# Design review: a helical minibinder against a DUF386 domain-containing protein from Vibrio

The target is a DUF386 domain-containing protein from Vibrio, and the binder is a 77-residue minibinder.

Target sequence: MILGNLNDINLKNDIPEQIWNALKFVRDNDLNKLDDGRYNIDGDNLFINVMTVDSVSKDSKSCELHRNYADIQILIEGEELMEYATSREEFLPVTEYDATNDFQSINPTGGVSTLILKPNMFAVFYPNEPHKPTCFINEIKTIRKAVLKVHTNFLQKLI

Starting binder, the first parent sequence: SKDFETLLMQLIFKLIFMISASNLSKEEAEEKYKELVKEMAEKLKKFAEKEGVPEEELEKAIEKLKEQFKKEVEKRN

Co-folded model of the target and the binder:
Amino acid sequence: MILGNLNDINLKNDIPEQIWNALKFVRDNDLNKLDDGRYNIDGDNLFINVMTVDSVSKDSKSCELHRNYADIQILIEGEELMEYATSREEFLPVTEYDATNDFQSINPTGGVSTLILKPNMFAVFYPNEPHKPTCFINEIKTIRKAVLKVHTNFLQKLI
Amino acid sequence: SKDFETLLMQLIFKLIFMISASNLSKEEAEEKYKELVKEMAEKLKKFAEKEGVPEEELEKAIEKLKEQFKKEVEKRN
């Protein structure tokens, strides 16, 4: 998991080149000018979802898990609370794994951490990292965010 | 047009992402991806013909694509 800010230009030395180039491109091309929707960069291997949604109570949903995709989640407008669990294998399944949508709902049994995002902040969740995005801090807010989905076939090795 | 600008953005992003994911030298990256850049330029041309995008806008978009390719190749070792 990586947490950062698009305005911190020094991040390029601390994160994988591919992730930095994606974030730099997003920053340099002003996502505020895009309509909501899905933008296929390389079919299902690489795409971006731009969305406007109401945040929900963190207690109203479960954590999500992806096996074949990394998420680069970027807050454009509003404020967002996310939960993150570092214990990737300590959880109770809520659903079976959905191979078609690369999705499983789970309840972490280890500790969770809380992330607070403001505009231009981003979080990177690698495959198998449990996370609960799109939660409100104090009250429901309309937020605008982009989620870049990167299939494992295109991820650089972290080693 | 907005749709044309979106297509250009998508193509440039794909180009940056694929080259940055490679472990290729400058010469290898240029050789491997030059055909992709030609295909991208053809997509821009076909879109412009279909949607009536001004020729000047098309020429600028193709130039931007080629300049981005050179920049990304130059970043390789």
């Amino acid at each position: 998991m990586i947490l950062g800010n698009l305005n911190d230009i020094n991040l390029k030395n601390d994160i994988p080149e591919q992730i930095w180039n994606a974030l730099k491109f997003v920053r340099d091309n002003d996502l505020n000018k895009l309509d909501d929707g899905r933008y296929n960069i390389d079919g299902d291997n690489l795409f971006i979802n731009v969305m406007t949604v109401d945040s929900v109570s963190k207690d109203s949903k479960s954590c999500e898990l992806h096996r074949n995709y990394a998420d680069i989640q970027i807050l454009i407008e509003g404020e967002e609370l996310m939960e993150y669990a570092t214990s990737r294998e300590e959880f109770l399944p809520v659903t079976e794994y959905d191979a078609t949508n690369d999705f499983q709902s789970i309840n972490p049994t280890g500790g969770v951490s809380t992330l607070i995002l403001k505009p231009n902040m981003f979080a990177v969740f690698y495959p198998n990292e449990p996370h609960k995005p799109t939660c409100f801090i104090n009250e429901i807010k309309t937020i605008r965010k982009a989620v870049l989905k990167v299939h494992t076939n295109f991820l650089q090795k972290l080693i | 047009s907005k749709d044309f600008e979106t297509l250009l953005m998508q193509l440039i992003f794909k180009l940056i992402f694929m080259i940055s994911a490679s472990n290729l030298s400058k010469e290898e990256a240029e050789e491997k991806y030059k055909e992709l850049v030609k295909e991208m330029a053809e997509k821009l041309k076909k879109f412009a013909e279909k949607e009536g995008v001004p020729e000047e806008e098309l020429e600028k978009a193709i130039e931007k694509l080629k300049e981005q390719f050179k920049k990304e190749v130059e970043k390789r070792n």

Every structure and every outcome below was computed from predicted models, not measured in an assay, so whether any of these designs really binds is unknown.

Step 1. Lysine in place of the binder's Arg76 was predicted to render the binder less potent at binding the target than the parent sequence. Arg76 sat in a loop near the end of the chain and formed a salt bridge with the target's Glu17. The model did not place Lys76 with confidence, so that salt bridge could not be counted on. Lysine carries the same positive charge, so charge alone does not explain the loss. The parent sequence was kept.

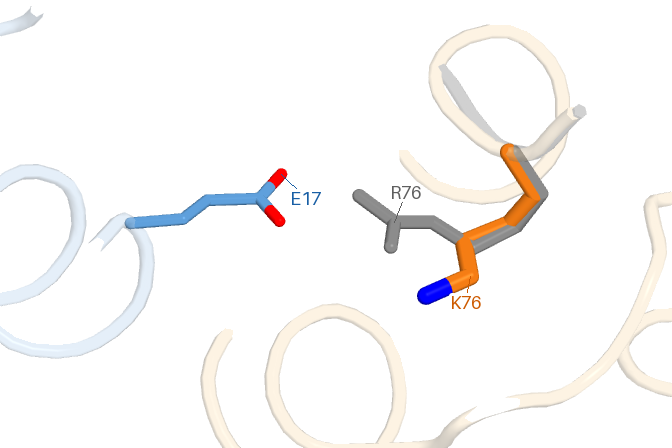
Lysine in place of Arg76 near the target's Glu17, with the old side chain in gray, the new one in orange and the target in blue. Throughout, dashed lines are the polar contacts of just the one model drawn; the text counts only contacts that most of the models share.

Step 2. With glycine in place of Phe13, this binder was predicted to grip the target worse. Phe13, in the binder's first helix, had packed against the target's Ala22, Phe25, Ile41 and Leu148. Glycine has no side chain to fill that greasy pocket, which probably accounts for the drop, and the model gave it no reliable placement. The mutation was dropped.

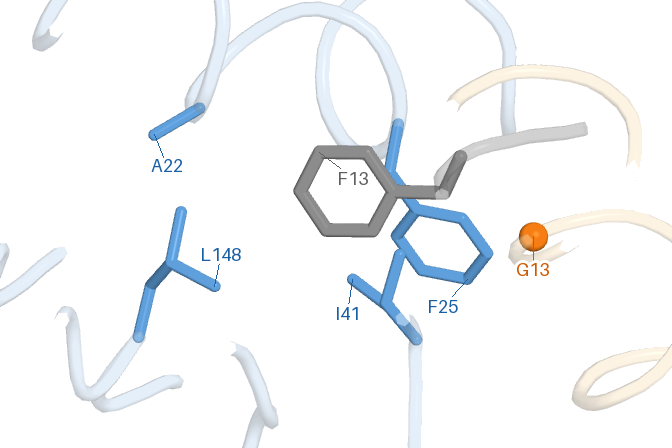
Glycine in place of Phe13, beside the target's Ala22, Phe25, Ile41 and Leu148.

Step 3. Tyrosine in place of Lys14 and methionine in place of Phe17 were made together, and the double variant's affinity probably rose above that of the parent sequence. Both positions lie in the first helix. Tyr14 kept the packing on the target's Ile41 and Asp42 but gave up the lysine's salt bridge with Asp42. Met17 held on to Gln18, Ala22, Leu46 and Phe154, lost Val150 and gained Asn21. The binder's Gln10 also gained a hydrogen bond to the backbone of the target's Asn40. Nothing here separates the two mutations, so neither can take the credit. Both were carried forward.

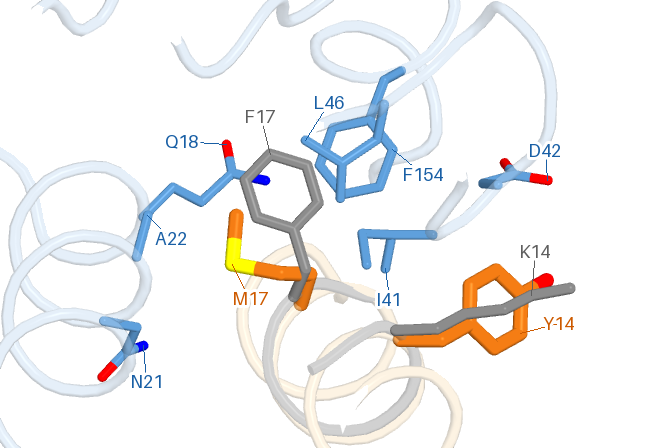
Tyrosine in place of Lys14 and methionine in place of Phe17, with the target's Gln18, Asn21, Ala22, Ile41, Asp42, Leu46 and Phe154.

Step 4. With leucine in place of Met18 in the first helix, the target was predicted to be engaged better than by the parent sequence. Met18 had packed on the target's Lys157; Leu18 made only a slight contact with Phe154. Nearby, the binder's Ala21 began to pack on Phe154, while Met17 lost Asn21. Greasy contact with Phe154 may suit this spot better than contact with a charged lysine, though the changes are small and explain the gain only in part. Leu18 was carried forward.

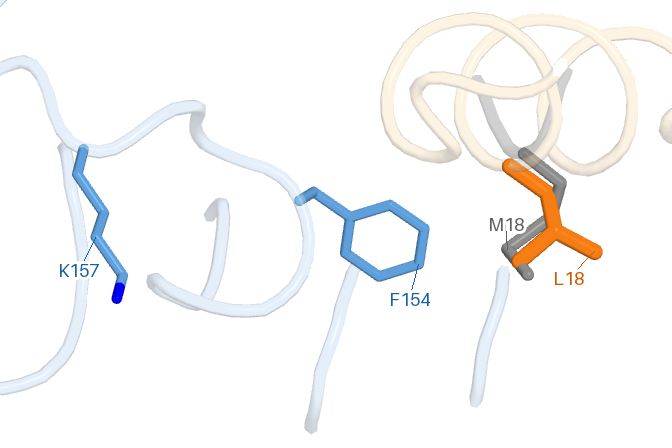
Leucine in place of Met18, with the target's Phe154 and Lys157.

Step 5. Lysine in place of Tyr14, which restored the original residue, was expected to strengthen the complex with the target. Tyr14 had by then been packing only on the target's Asp42. Lys14 packed on both Ile41 and Asp42 and regained the salt bridge with Asp42, a natural match of opposite charges that probably helped. Met17 also regained Asn21, Leu18 settled more firmly on Phe154, and the backbone of Ser22 gained a hydrogen bond to Lys157. Lys14 was carried forward.

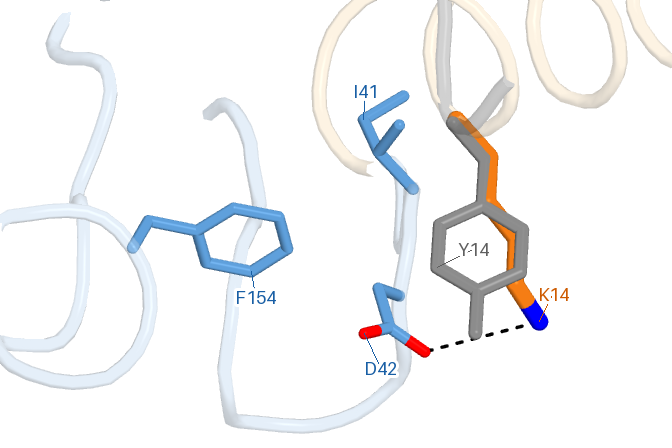
Lysine in place of Tyr14, with the target's Ile41, Asp42 and Phe154.

Step 6. Lysine in place of Ser20 was predicted to render the binder far less potent at binding the target than the parent sequence. Ser20, late in the first helix, had made a backbone hydrogen bond to the target's Gln18 and a hydrogen bond to Asn21. Lys20 had no dependable position in the model. A long, charged side chain is a poor substitute for a small polar one, which may be why the loss was so large. Ser20 stayed.

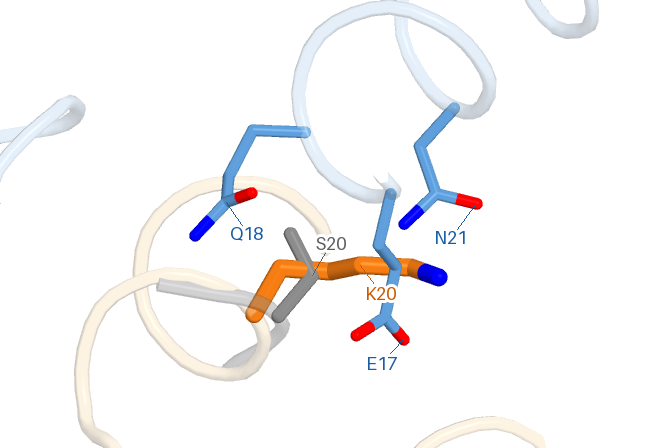
Lysine in place of Ser20, near the target's Glu17, Gln18 and Asn21.

Step 7. With asparagine in place of Met17, this binder was predicted to grip the target much worse. Met17 had packed on the target's Gln18, Asn21, Ala22, Leu46 and Phe154; Asn17 kept only a hydrogen bond to Asn21. The whole binder shifted in the model, and Lys2 exchanged its salt bridge with Asp35 for packing on Tyr39. A polar side chain probably cannot replace methionine's greasy contacts here. Met17 stayed.

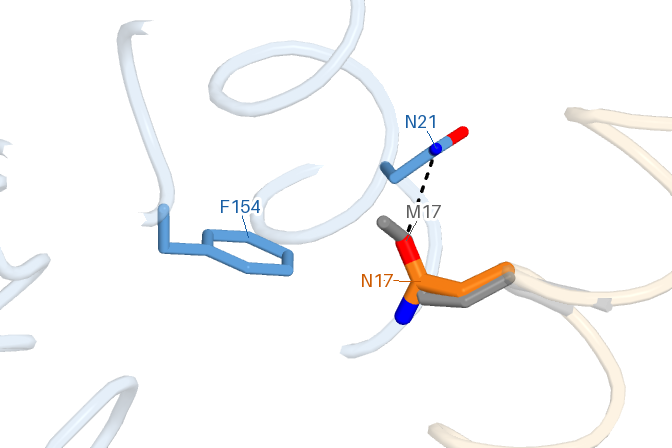
Asparagine in place of Met17, with the target's Asn21 and Phe154.

Step 8. The affinity of the variant with proline in place of Lys2 probably sank below that of the parent sequence. Lys2, at the start of the first helix, had formed a salt bridge with the target's Asp35. Proline carries no charge to answer that aspartate, the likeliest reason for the loss, and it made no lasting contact of its own. Met17 also lost its packing on Asn21. Lys2 stayed.

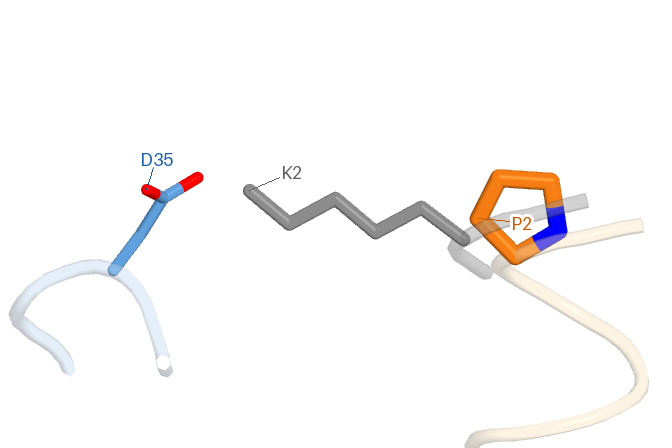
Proline in place of Lys2, near the target's Asp35.

Step 9. With tyrosine in place of Phe13 and phenylalanine in place of Lys14, the target was predicted to be engaged far worse than by the parent sequence. Phe13 had packed on the target's Ala22, Phe25, Ile41, Ile48 and Leu148, and Lys14 had paired with Asp42. Neither new side chain was placed with confidence. Phenylalanine cannot form the salt bridge, but the damage cannot be divided between the two mutations. Both were dropped.

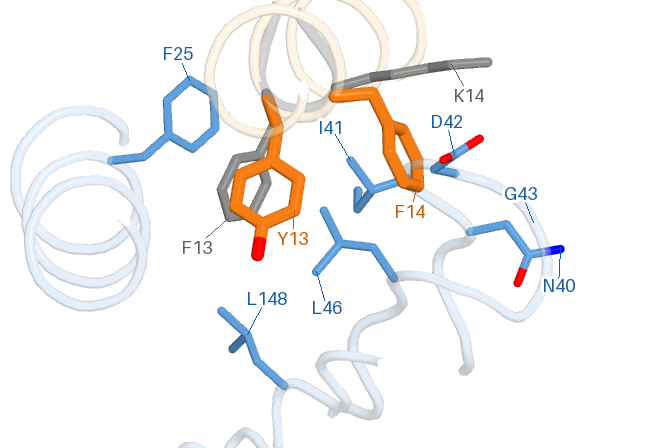
Tyrosine in place of Phe13 and phenylalanine in place of Lys14, with the target's Phe25, Asn40, Ile41, Asp42, Gly43, Leu46 and Leu148.

Step 10. Phenylalanine in place of Met17, a return to the starting residue, was expected to weaken the complex with the target severely. Phe17 still packed on the target's Gln18, Ala22, Leu46 and Phe154 and gained Val150, but lost Asn21. Ala21 lost Phe154, and Ser22 lost its backbone hydrogen bond to Lys157. The rigid aromatic ring may fit less well than flexible methionine, though these contacts do not fully explain so large a drop. Met17 stayed.

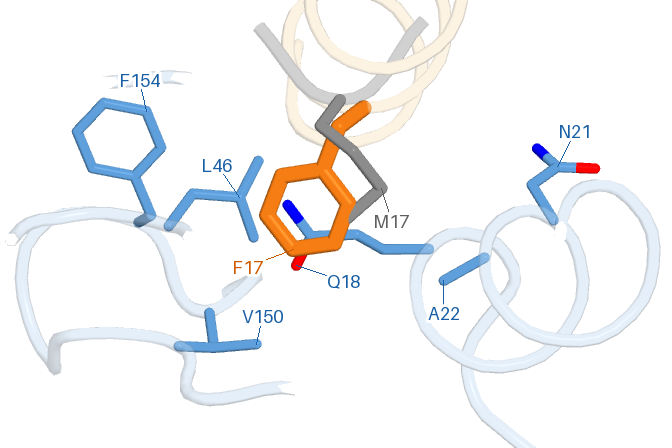
Phenylalanine in place of Met17, with the target's Gln18, Asn21, Ala22, Leu46, Val150 and Phe154.

Step 11. Valine in place of Met17 was predicted to render the binder far less potent at binding the target than the parent sequence. The model could not settle where Val17 belonged, so none of methionine's contacts with Gln18, Asn21, Ala22, Leu46 and Phe154 could be relied on. Valine is greasy too, but shorter, and probably reaches less of this surface. The parent sequence was kept.

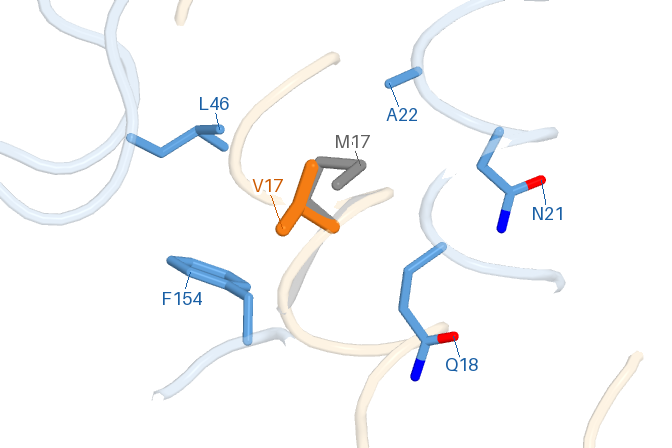
Valine in place of Met17, near the target's Gln18, Asn21, Ala22, Leu46 and Phe154.

Step 12. With phenylalanine in place of Met9, this binder was predicted to grip the target about the same. Met9, in the first helix, had packed on the target's Phe25, Leu31 and Leu34. Phe9 kept Phe25 and Leu34, lost Leu31, and gained Asn29 and Ile48, while Ser22 lost its backbone hydrogen bond to Lys157. One large greasy residue replaced another, so the gains and losses may roughly cancel. Met9 was retained.

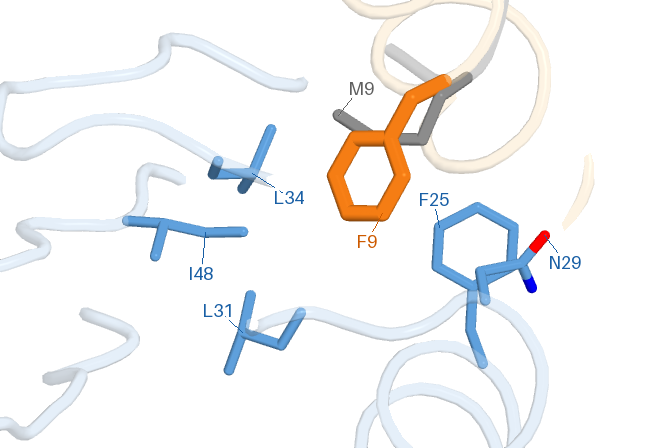
Phenylalanine in place of Met9, with the target's Phe25, Asn29, Leu31, Leu34 and Ile48.

Step 13. The affinity of the variant with isoleucine in place of Met17 and aspartate in place of Ser20 probably sank far below that of the parent sequence. Met17 had supplied greasy packing, and Ser20 hydrogen bonds to the target's Gln18 and Asn21. Neither replacement was confidently positioned. Aspartate brings a negative charge close to the target's Glu17, which may not help, but the pair cannot be untangled. Both were dropped.

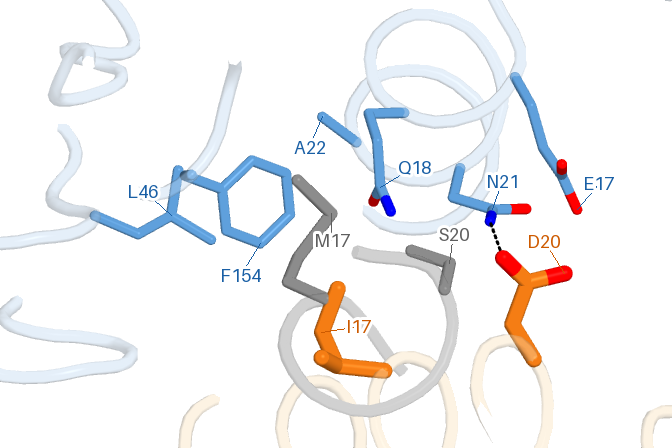
Isoleucine in place of Met17 and aspartate in place of Ser20, with the target's Glu17, Gln18, Asn21, Ala22, Leu46 and Phe154.

Step 14. With arginine in place of Lys14, the target was predicted to be engaged as well as by the parent sequence. Arg14 kept the packing on the target's Ile41 and Asp42 and the salt bridge with Asp42. The retained positive charge probably explains the even result, despite the loss of Ser22's backbone hydrogen bond to Lys157. Lys14 was retained.

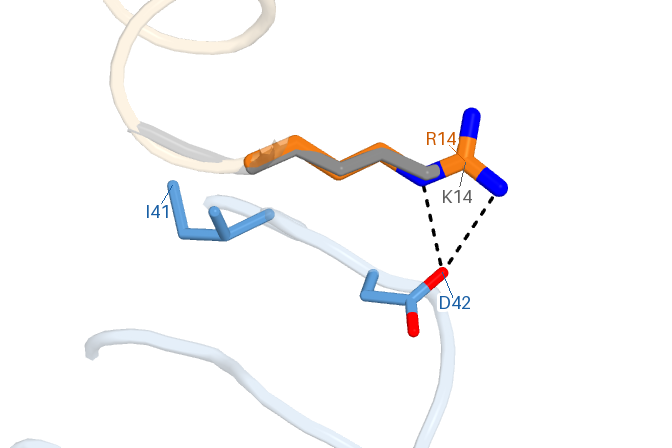
Arginine in place of Lys14, with the target's Ile41 and Asp42.

Step 15. Isoleucine in place of Thr6 was expected to strengthen the complex with the target. Thr6, early in the first helix, had packed on the target's Tyr39 alone; Ile6 packed on Tyr39 and Leu34. A greasier side chain probably suits these two neighbors better. Ile6 was carried forward.

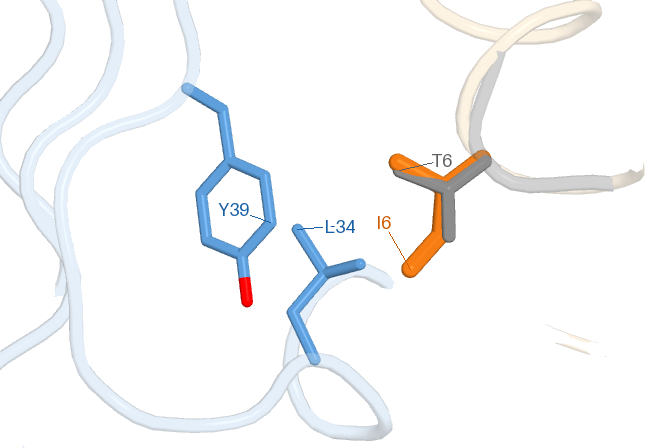
Isoleucine in place of Thr6, with the target's Leu34 and Tyr39.

Step 16. Methionine in place of Ile16 was predicted to render the binder as potent at binding the target as the parent sequence. Both residues, in the first helix, packed on the target's Asn21 and Phe25. Their similar greasy character probably explains the tie, although Phe13 lost its packing on Ile48 and Leu148. Ile16 was retained.

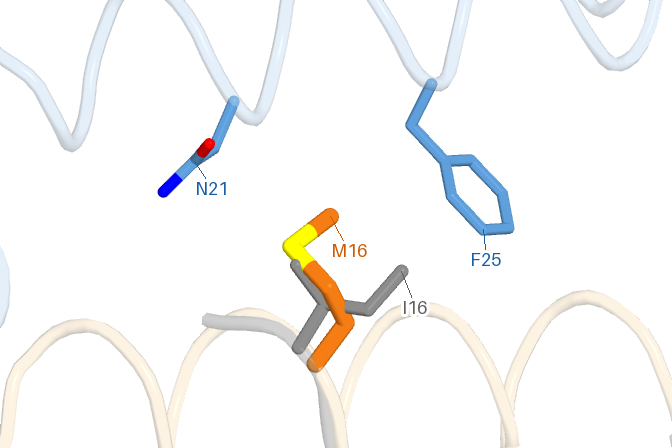
Methionine in place of Ile16, with the target's Asn21 and Phe25.

Step 17. With glutamine in place of Phe13, this binder was predicted to grip the target far worse. Phe13 had packed on the target's Ala22, Phe25, Ile41, Ile48 and Leu148, whereas Gln13 found no trustworthy position. A polar side chain is probably unwelcome among such greasy neighbors. Phe13 stayed.

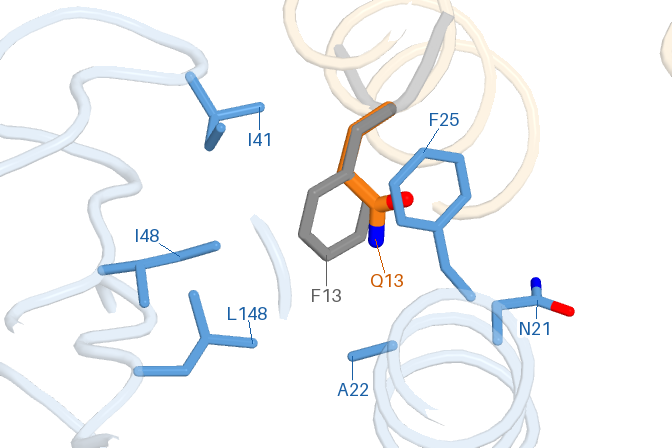
Glutamine in place of Phe13, near the target's Asn21, Ala22, Phe25, Ile41, Ile48 and Leu148.

Step 18. The affinity of the variant with tyrosine in place of Lys14 and isoleucine in place of Leu18 probably sank below that of the parent sequence. Tyr14 packed on the target's Ile41, Asp42 and Phe154 but lost the salt bridge with Asp42, which may have contributed. Ile18 still packed on Phe154. Elsewhere, Ile6 lost Leu34, Ala21 lost Phe154, and Ser20 lost a backbone hydrogen bond to Lys157. The two mutations were not separated, and both were dropped.

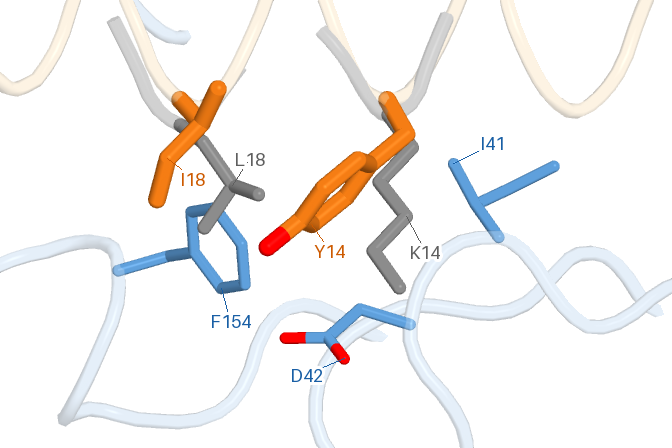
Tyrosine in place of Lys14 and isoleucine in place of Leu18, with the target's Ile41, Asp42 and Phe154.

The best design overall was therefore the parent sequence from step 15. It differs from the starting binder by isoleucine in place of Thr6, methionine in place of Phe17 and leucine in place of Met18, and it was predicted to bind far better than the start.

Final binder: SKDFEILLMQLIFKLIMLISASNLSKEEAEEKYKELVKEMAEKLKKFAEKEGVPEEELEKAIEKLKEQFKKEVEKRN

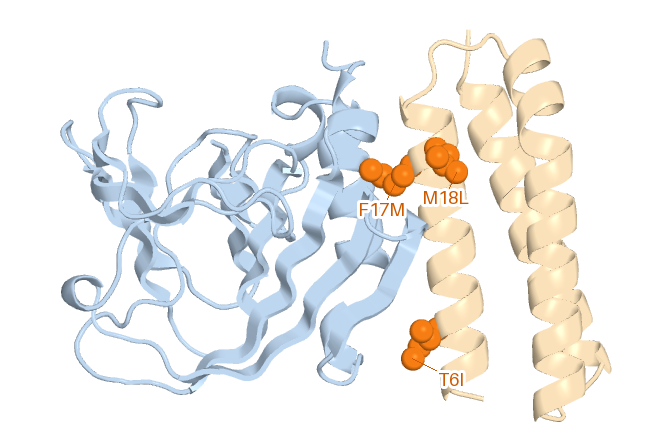
The whole final complex, with the target in pale blue, the binder in pale orange and the side chains that differ from the start as orange spheres.

The predictions favor a binder whose first helix lays a greasy face on this target and frames it with well-placed charges. Phe13 is central, sitting among Ala22, Phe25, Ile41, Ile48 and Leu148: glycine and glutamine both cost affinity in the model, and tyrosine failed in a pair that leaves its own effect unknown. Position 17 favors methionine, since phenylalanine, valine and asparagine each fell far behind; isoleucine was tried only alongside another mutation. Leucine at 18 and isoleucine at 6 were each favored over the residues they replaced, while positions 9 and 16 accepted a different large greasy side chain without a predicted change.

Among the charges, position 14 wants a positive side chain facing Asp42, and lysine and arginine did equally well. Tyrosine there appeared in one improved pair, but lysine later surpassed it. Lys2 opposite Asp35 is worth keeping, as is Arg76 opposite Glu17, where even lysine was predicted to be worse. Ser20 is best left small and polar: lysine there was very costly, and aspartate was tested only in a pair. Above all, the predictions advise against polar or missing side chains at 13, any of the tested substitutes for methionine at 17, and giving up the positive charges at 2 and 14.